# Designing a minibinder for a PTS EIIB domain protein

The target is a PTS EIIB type-2 domain-containing protein from Enterococcus canintestini.

Target sequence: MNDAEIGYLTLYFEKYKIHRQENKNVLLICSTGVGTSELLKVRIQQNFSSLNITATMSQRQVKKNQEFIKENVDLIFSTIRVPLKIEKIPVLLISPLLTDKDIQNINHTMKELEEWKKLN

Starting binder: MPKIRRILFFALKSSGKNAKKAILKLFKEFIKFYKKRGNKEKIKEFLRKEKEFKKDSSEKKIKEFKQFHFAAYIEAQQ

Modelled complex:
Amino acid sequence: MNDAEIGYLTLYFEKYKIHRQENKNVLLICSTGVGTSELLKVRIQQNFSSLNITATMSQRQVKKNQEFIKENVDLIFSTIRVPLKIEKIPVLLISPLLTDKDIQNINHTMKELEEWKKLN
Amino acid sequence: MPKIRRILFFALKSSGKNAKKAILKLFKEFIKFYKKRGNKEKIKEFLRKEKEFKKDSSEKKIKEFKQFHFAAYIEAQQ
């Protein structure tokens, strides 16, 4: 294996490591409207390449899947204002249109979440 | 919310008695924050959780309540 191949493998390994550490698993909570939920999901993914929308759920589905959520989700985006009892996972209320304010709040949250993970 | 942030990240860097004291202070600061905003539901929730932590502040519970307050901090920033 020559020096160029070693350098390429090292860069690939660093990219994989960085990608895995920075990706955040997001649960999207919407009340209704499959088309509306998918459009919002696409808009989020277009604005935030480091977010993985793991699932989109209704409130009923959240109640049935609490263990999955606790184990696999770092952050919740919700278009509905509902008392959600997944206490250890931050919830951001966002609009279905993903406003500039929503984008600013998500960016801030991602920075705080990254800082928090460094200390744990 | 700069004060709450400072206490929260101090708690994250701490363990044992120092972390416990920081978490107790976070309960008081969040209750004050929600009283100022008239959010009766959040006041009730935080009082209940404070009582729970005072009954059991083991290392496992300290870790759980660090996460609880981080989530609350993010939500309160909205």

Every structure and binding outcome described here comes from computational prediction, not measurement.

## Helix 3 and the contacts along helices 1 and 4

Is the binder's E45Y variant predicted to bind better than, worse than, or the same as the starting design? Far worse. E45, on helix 3, has no steady contact with the target, so the contacts do not explain why tyrosine leaves the binder without a reliable pose. The starting design remains the current lead, on which each trial builds.

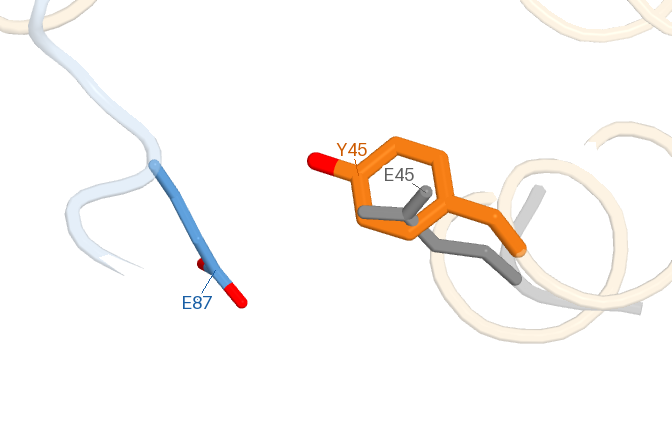
E45Y overlaid on the earlier pose, with the old side chain gray, the new one orange and target E87 blue. Here and below, any dashes link polar atoms that lie close in one sampled model; a bond that most other predictions lack is treated as absent in the text.

Do F9M and Q78N together leave predicted binding unchanged? No, it drops sharply. F9, on helix 1, rests against target E115 and L119, while the binder's terminal Q78 touches target L92 and hydrogen bonds to the L93 backbone. Losing the ring or shortening the amide's reach could each explain why no convincing complex emerges.

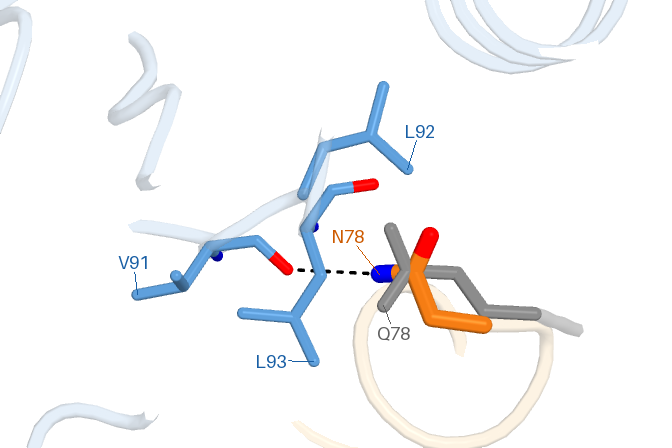
Q78N with target V91, L92 and L93.

Is the variant with R5F and E64D expected to bind worse? Yes, much worse. R5, on helix 1, forms salt bridges with target E115 and E112, and E64, on helix 4, pairs with target K88. Phenylalanine removes a positive charge and aspartate shortens an acid, but this trial cannot say which makes the pose uncertain.

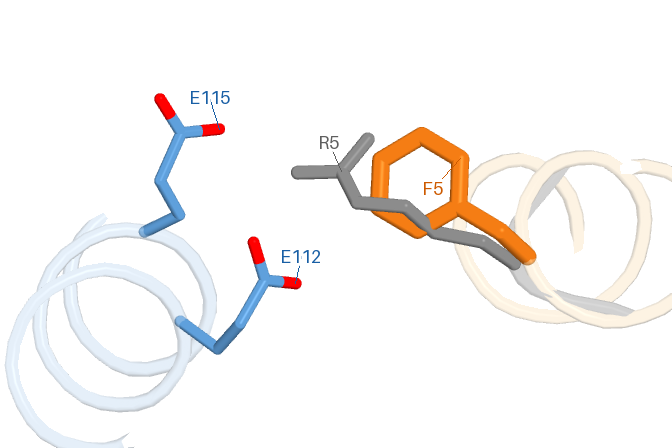
R5F overlaid on the earlier pose, with target E112 and E115.

With K42L and E64D, is predicted binding better, worse, or the same? Far better. D64 keeps the packing and salt bridge with target K88, and binder Q67 gains a hydrogen bond to that residue's backbone. Position 42, on helix 3, has no steady contact before or after. The shorter acid may draw helix 4 toward the target loop, though neither mutation can be credited alone. The result also casts suspicion on R5F in the previous trial. K42L and E64D both enter the current lead.

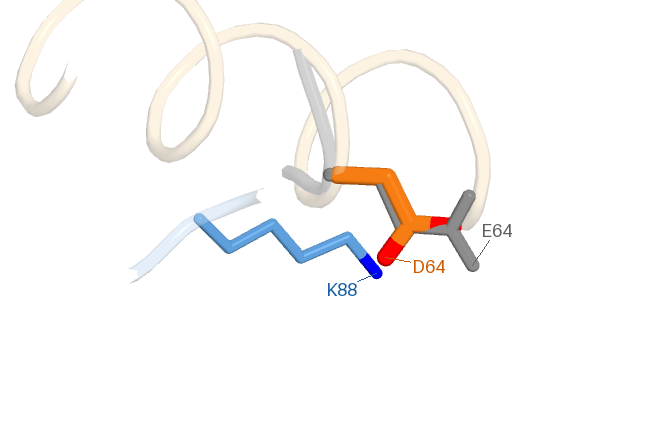
E64D with target K88.

## Side chains facing the target's strand and helix

Does E75N leave modelled binding unchanged? No, it falls steeply. E75, on helix 4, lies against V91 in a target strand and hydrogen bonds to its backbone. Asparagine is shorter and uncharged, and with it the binder cannot be placed reliably.

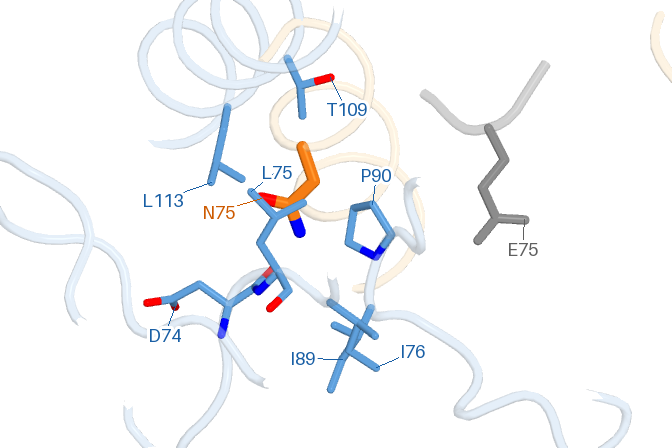
E75N overlaid on the earlier pose, with target residues including I89, P90 and T109.

Is the variant with F9R and E50L predicted to bind worse? Yes, far worse, with no dependable pose. Arginine puts a charge where F9 meets target L119 and E115, while E50, on helix 3, has no lasting target contact. That makes F9R the likelier cause, although this pair does not isolate it.

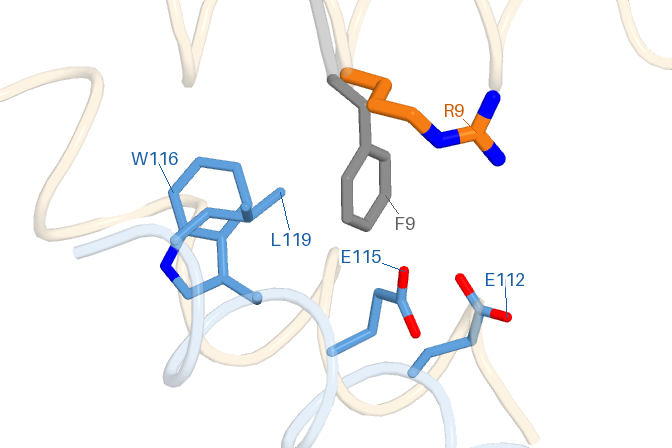
F9R overlaid on the earlier pose, with target E112, E115, W116 and L119.

Is F70V predicted to be better than, worse than, or the same as the current lead? Much worse. F70, on helix 4, sits among target P90, E112, L113 and W116. Valine is probably too small to fill this largely hydrophobic site, and it also favors helices less. No clear binding arrangement remains.

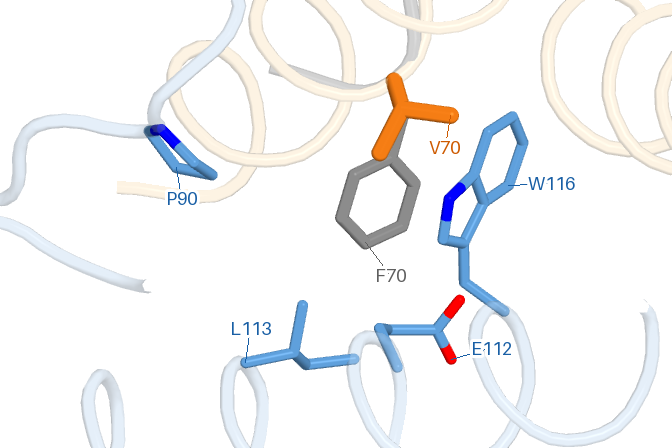
F70V overlaid on the earlier pose, with target P90, E112, L113 and W116.

Does E75K leave computed binding where it was? No, it goes down sharply, and the pose becomes uncertain. Lysine reverses the charge at the contact with target V91 and cannot accept a hydrogen bond as glutamate can. Since lysine is long, reach alone seems insufficient here.

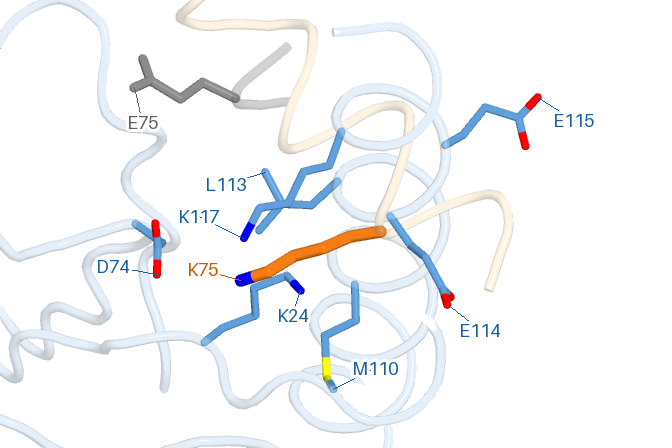
E75K overlaid on the earlier pose, with target residues including M110, L113 and E114.

Is F9R alone expected to bind worse? Yes, far worse. Even without E50L, it costs the binder a reliable pose. Arginine might seem a good partner for target E115, but the position apparently needs the ring's packing against E115 and L119 more than an opposite charge.

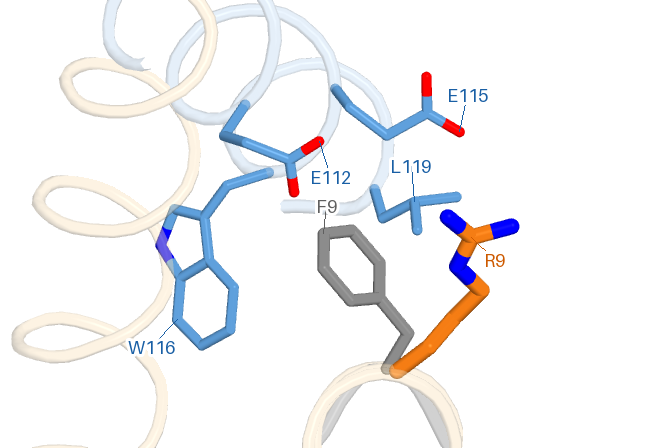
F9R alone overlaid on the earlier pose, with target E112, E115, W116 and L119.

Does L12K make predicted binding better, worse, or the same? Far better. L12, on helix 1, touches target W116 and L119. Lysine keeps both contacts and also reaches N120, the last residue of the target chain. Its hydrocarbon stem plausibly does leucine's packing while its charged tip suits the polar chain end. L12K joins K42L and E64D in the current lead.

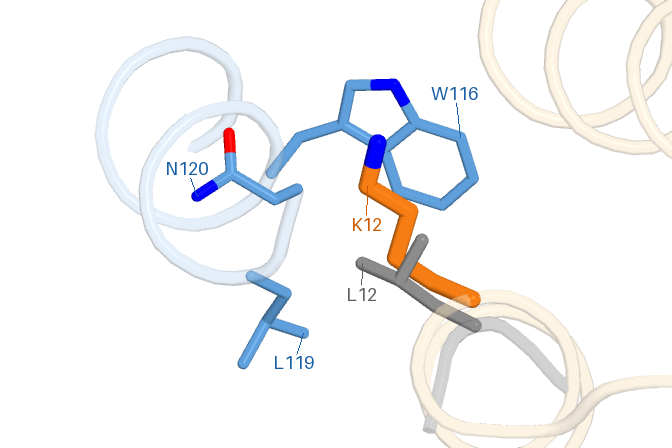
L12K with target W116, L119 and N120.

## Helix 4 along the target's loop and strand

Do F68K and E75D leave predicted binding unchanged? No, it falls a long way. On helix 4, binder F68 leans on target E87, and E75 bonds to the backbone of target V91. The variant has no trustworthy pose, which could reflect the lost ring, the shorter acid, or both.

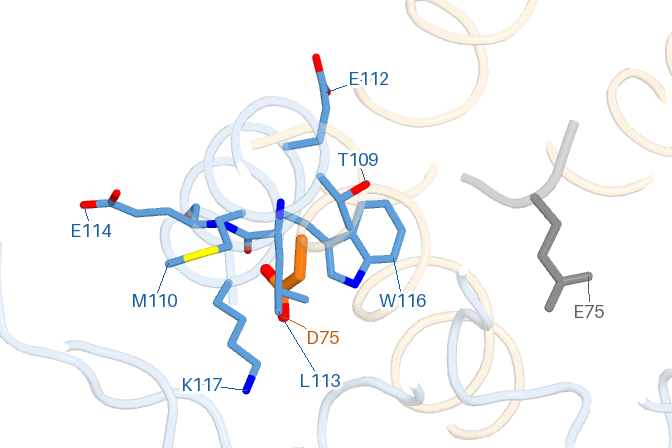
E75D overlaid on the earlier pose, with target residues including T109, L113 and W116.

Is E75Y expected to bind worse? No, about equally. Tyrosine gives up the backbone hydrogen bond and only grazes target R81, I86 and V91. Binder L42 and F68 gain contact with target I86, while binder A71 loses target P90. The hydrogen bond thus appears dispensable, perhaps because new packing compensates. The mutation is not carried forward.

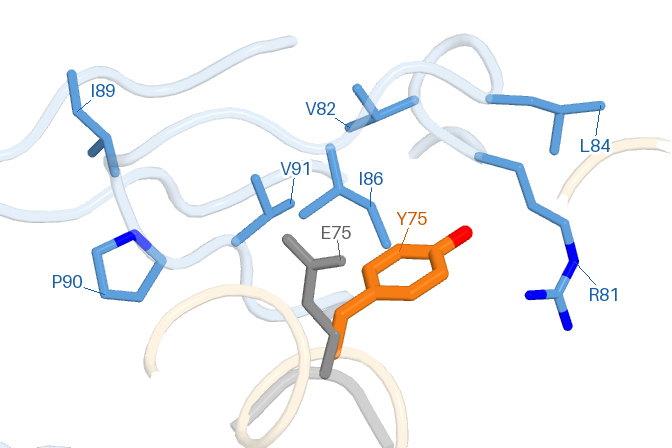
E75Y with target residues including R81, I86 and V91.

## Around target W116

With K12I and Q67H, is modelled binding better, worse, or the same? Much worse. In the current lead, K12 touches target W116, L119 and N120, and Q67, on helix 4, hydrogen bonds to target W116 and the K88 backbone. In the variant the binder shifts, so that I12 meets the target's F68 and H67 meets target N25. Binder L8 and F9 also lose their hold on W116. Either mutation could drive the shift.

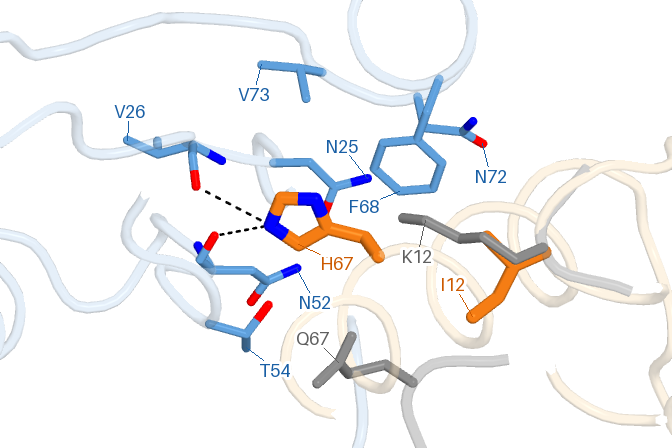
Q67H and K12I, with the old binder overlaid on the new pose and target residues including N25 and F68.

Do F70W and Q77P leave computed binding unchanged? No, it drops heavily, leaving no credible pose. Tryptophan may be too bulky for F70's place between target P90 and W116. Proline removes the side chain that hydrogen bonds to target H108 and may distort the end of helix 4. Their effects cannot be separated.

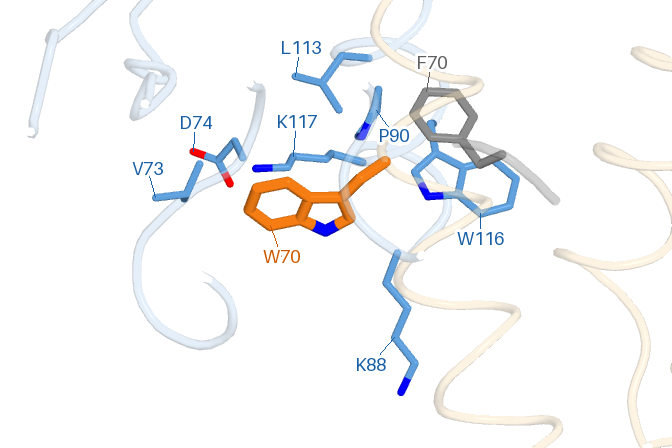
F70W overlaid on the earlier pose, with target residues including P90, L113 and W116.

Is the variant with K12F and K13Y predicted to bind worse? Yes, far worse. Both helix 1 lysines lie against target L119, with K12 also reaching W116 and N120. The variant cannot be placed with confidence, perhaps because rigid rings fit poorly here or because positive charge is lost.

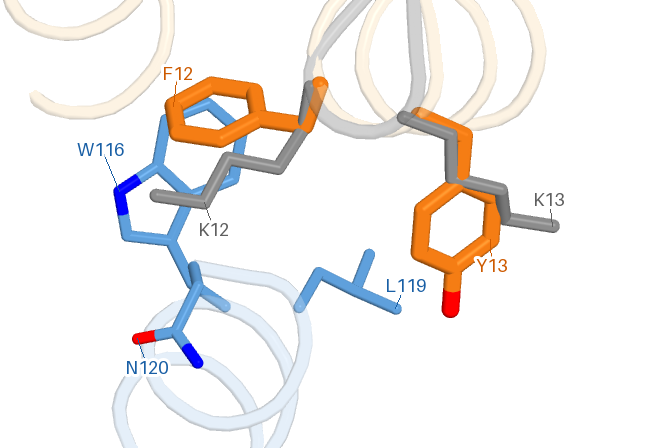
K12F and K13Y overlaid on the earlier pose, with target W116, L119 and N120.

Do F9W and Y73K make predicted binding better, worse, or the same? Much worse. In the current lead, F9 nestles against target E115, W116 and L119, and Y73, on helix 4, covers target E112. Crowding by tryptophan or loss of the tyrosine ring could each account for the lack of a reliable pose.

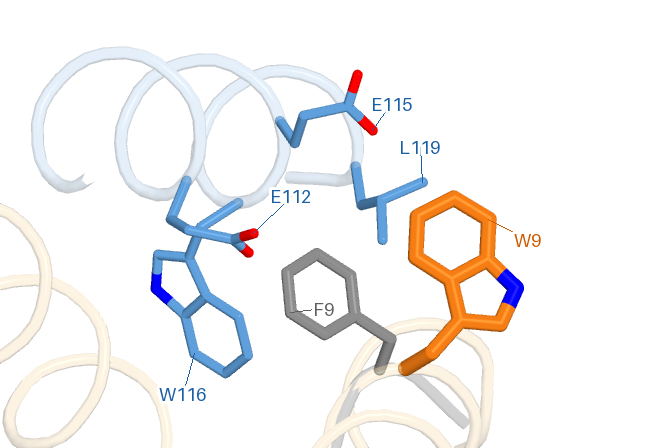
F9W overlaid on the earlier pose, with target E112, E115, W116 and L119.

## Helix 3 beside the target's loop

Does L42H leave predicted binding unchanged? Yes, roughly. In the current lead, L42 touches target L84, whereas histidine makes no steady contact. Binder R5 gains a salt bridge with target E115, and binder K12 a hydrogen bond to the backbone of target L119, while binder E75 loses its bond to target V91. Leucine therefore seems inessential here, but L42H is not kept.

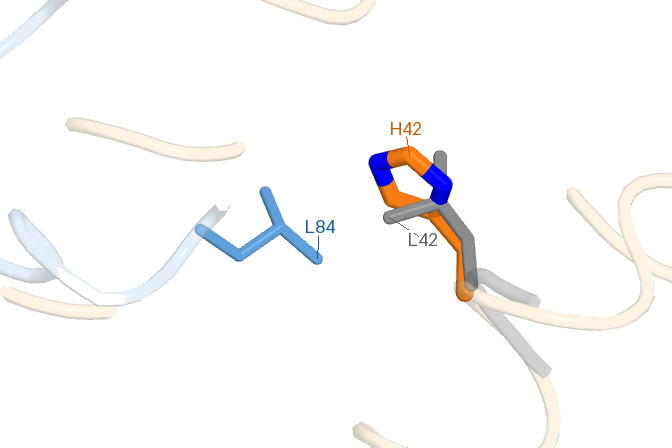
L42H with target L84.

## The whole interface

The best design carries L12K, K42L and E64D. It is predicted to bind far better than the start, with a confidently modelled interface.

Final binder: MPKIRRILFFAKKSSGKNAKKAILKLFKEFIKFYKKRGNKELIKEFLRKEKEFKKDSSEKKIKDFKQFHFAAYIEAQQ

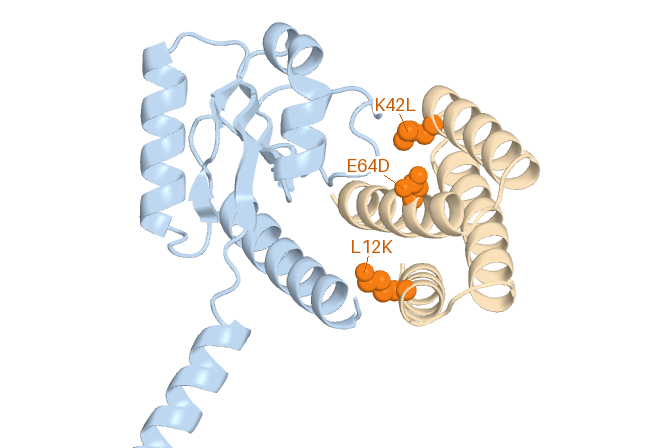
The final complex, with the target pale blue, the binder pale orange and the side chains changed by L12K, K42L and E64D as orange spheres.

The predictions favor a binder that packs helices 1 and 4 against target P90 and the target helix bearing W116 and L119. Phenylalanine is preferred at binder positions 9 and 70, with L8, A71, Y73 and I74 adding contacts. At position 12, lysine does better than leucine, apparently by keeping the packing while reaching target N120.

Around this core, the favored design pairs binder R5 with target E112, binder K49 with target E87, and binder D64 with target K88. Binder Q67 links the target's K88 backbone to W116. At binder position 75, facing target V91, glutamate and tyrosine serve about equally, and position 42 accepts leucine or histidine.

The predictions argue most directly against arginine at binder position 9, valine at 70, and asparagine or lysine at 75. Tryptophan at 9 or 70, aromatic rings at 5, 12 or 13, histidine at 67 and proline at 77 also look risky, though each appears only alongside another mutation.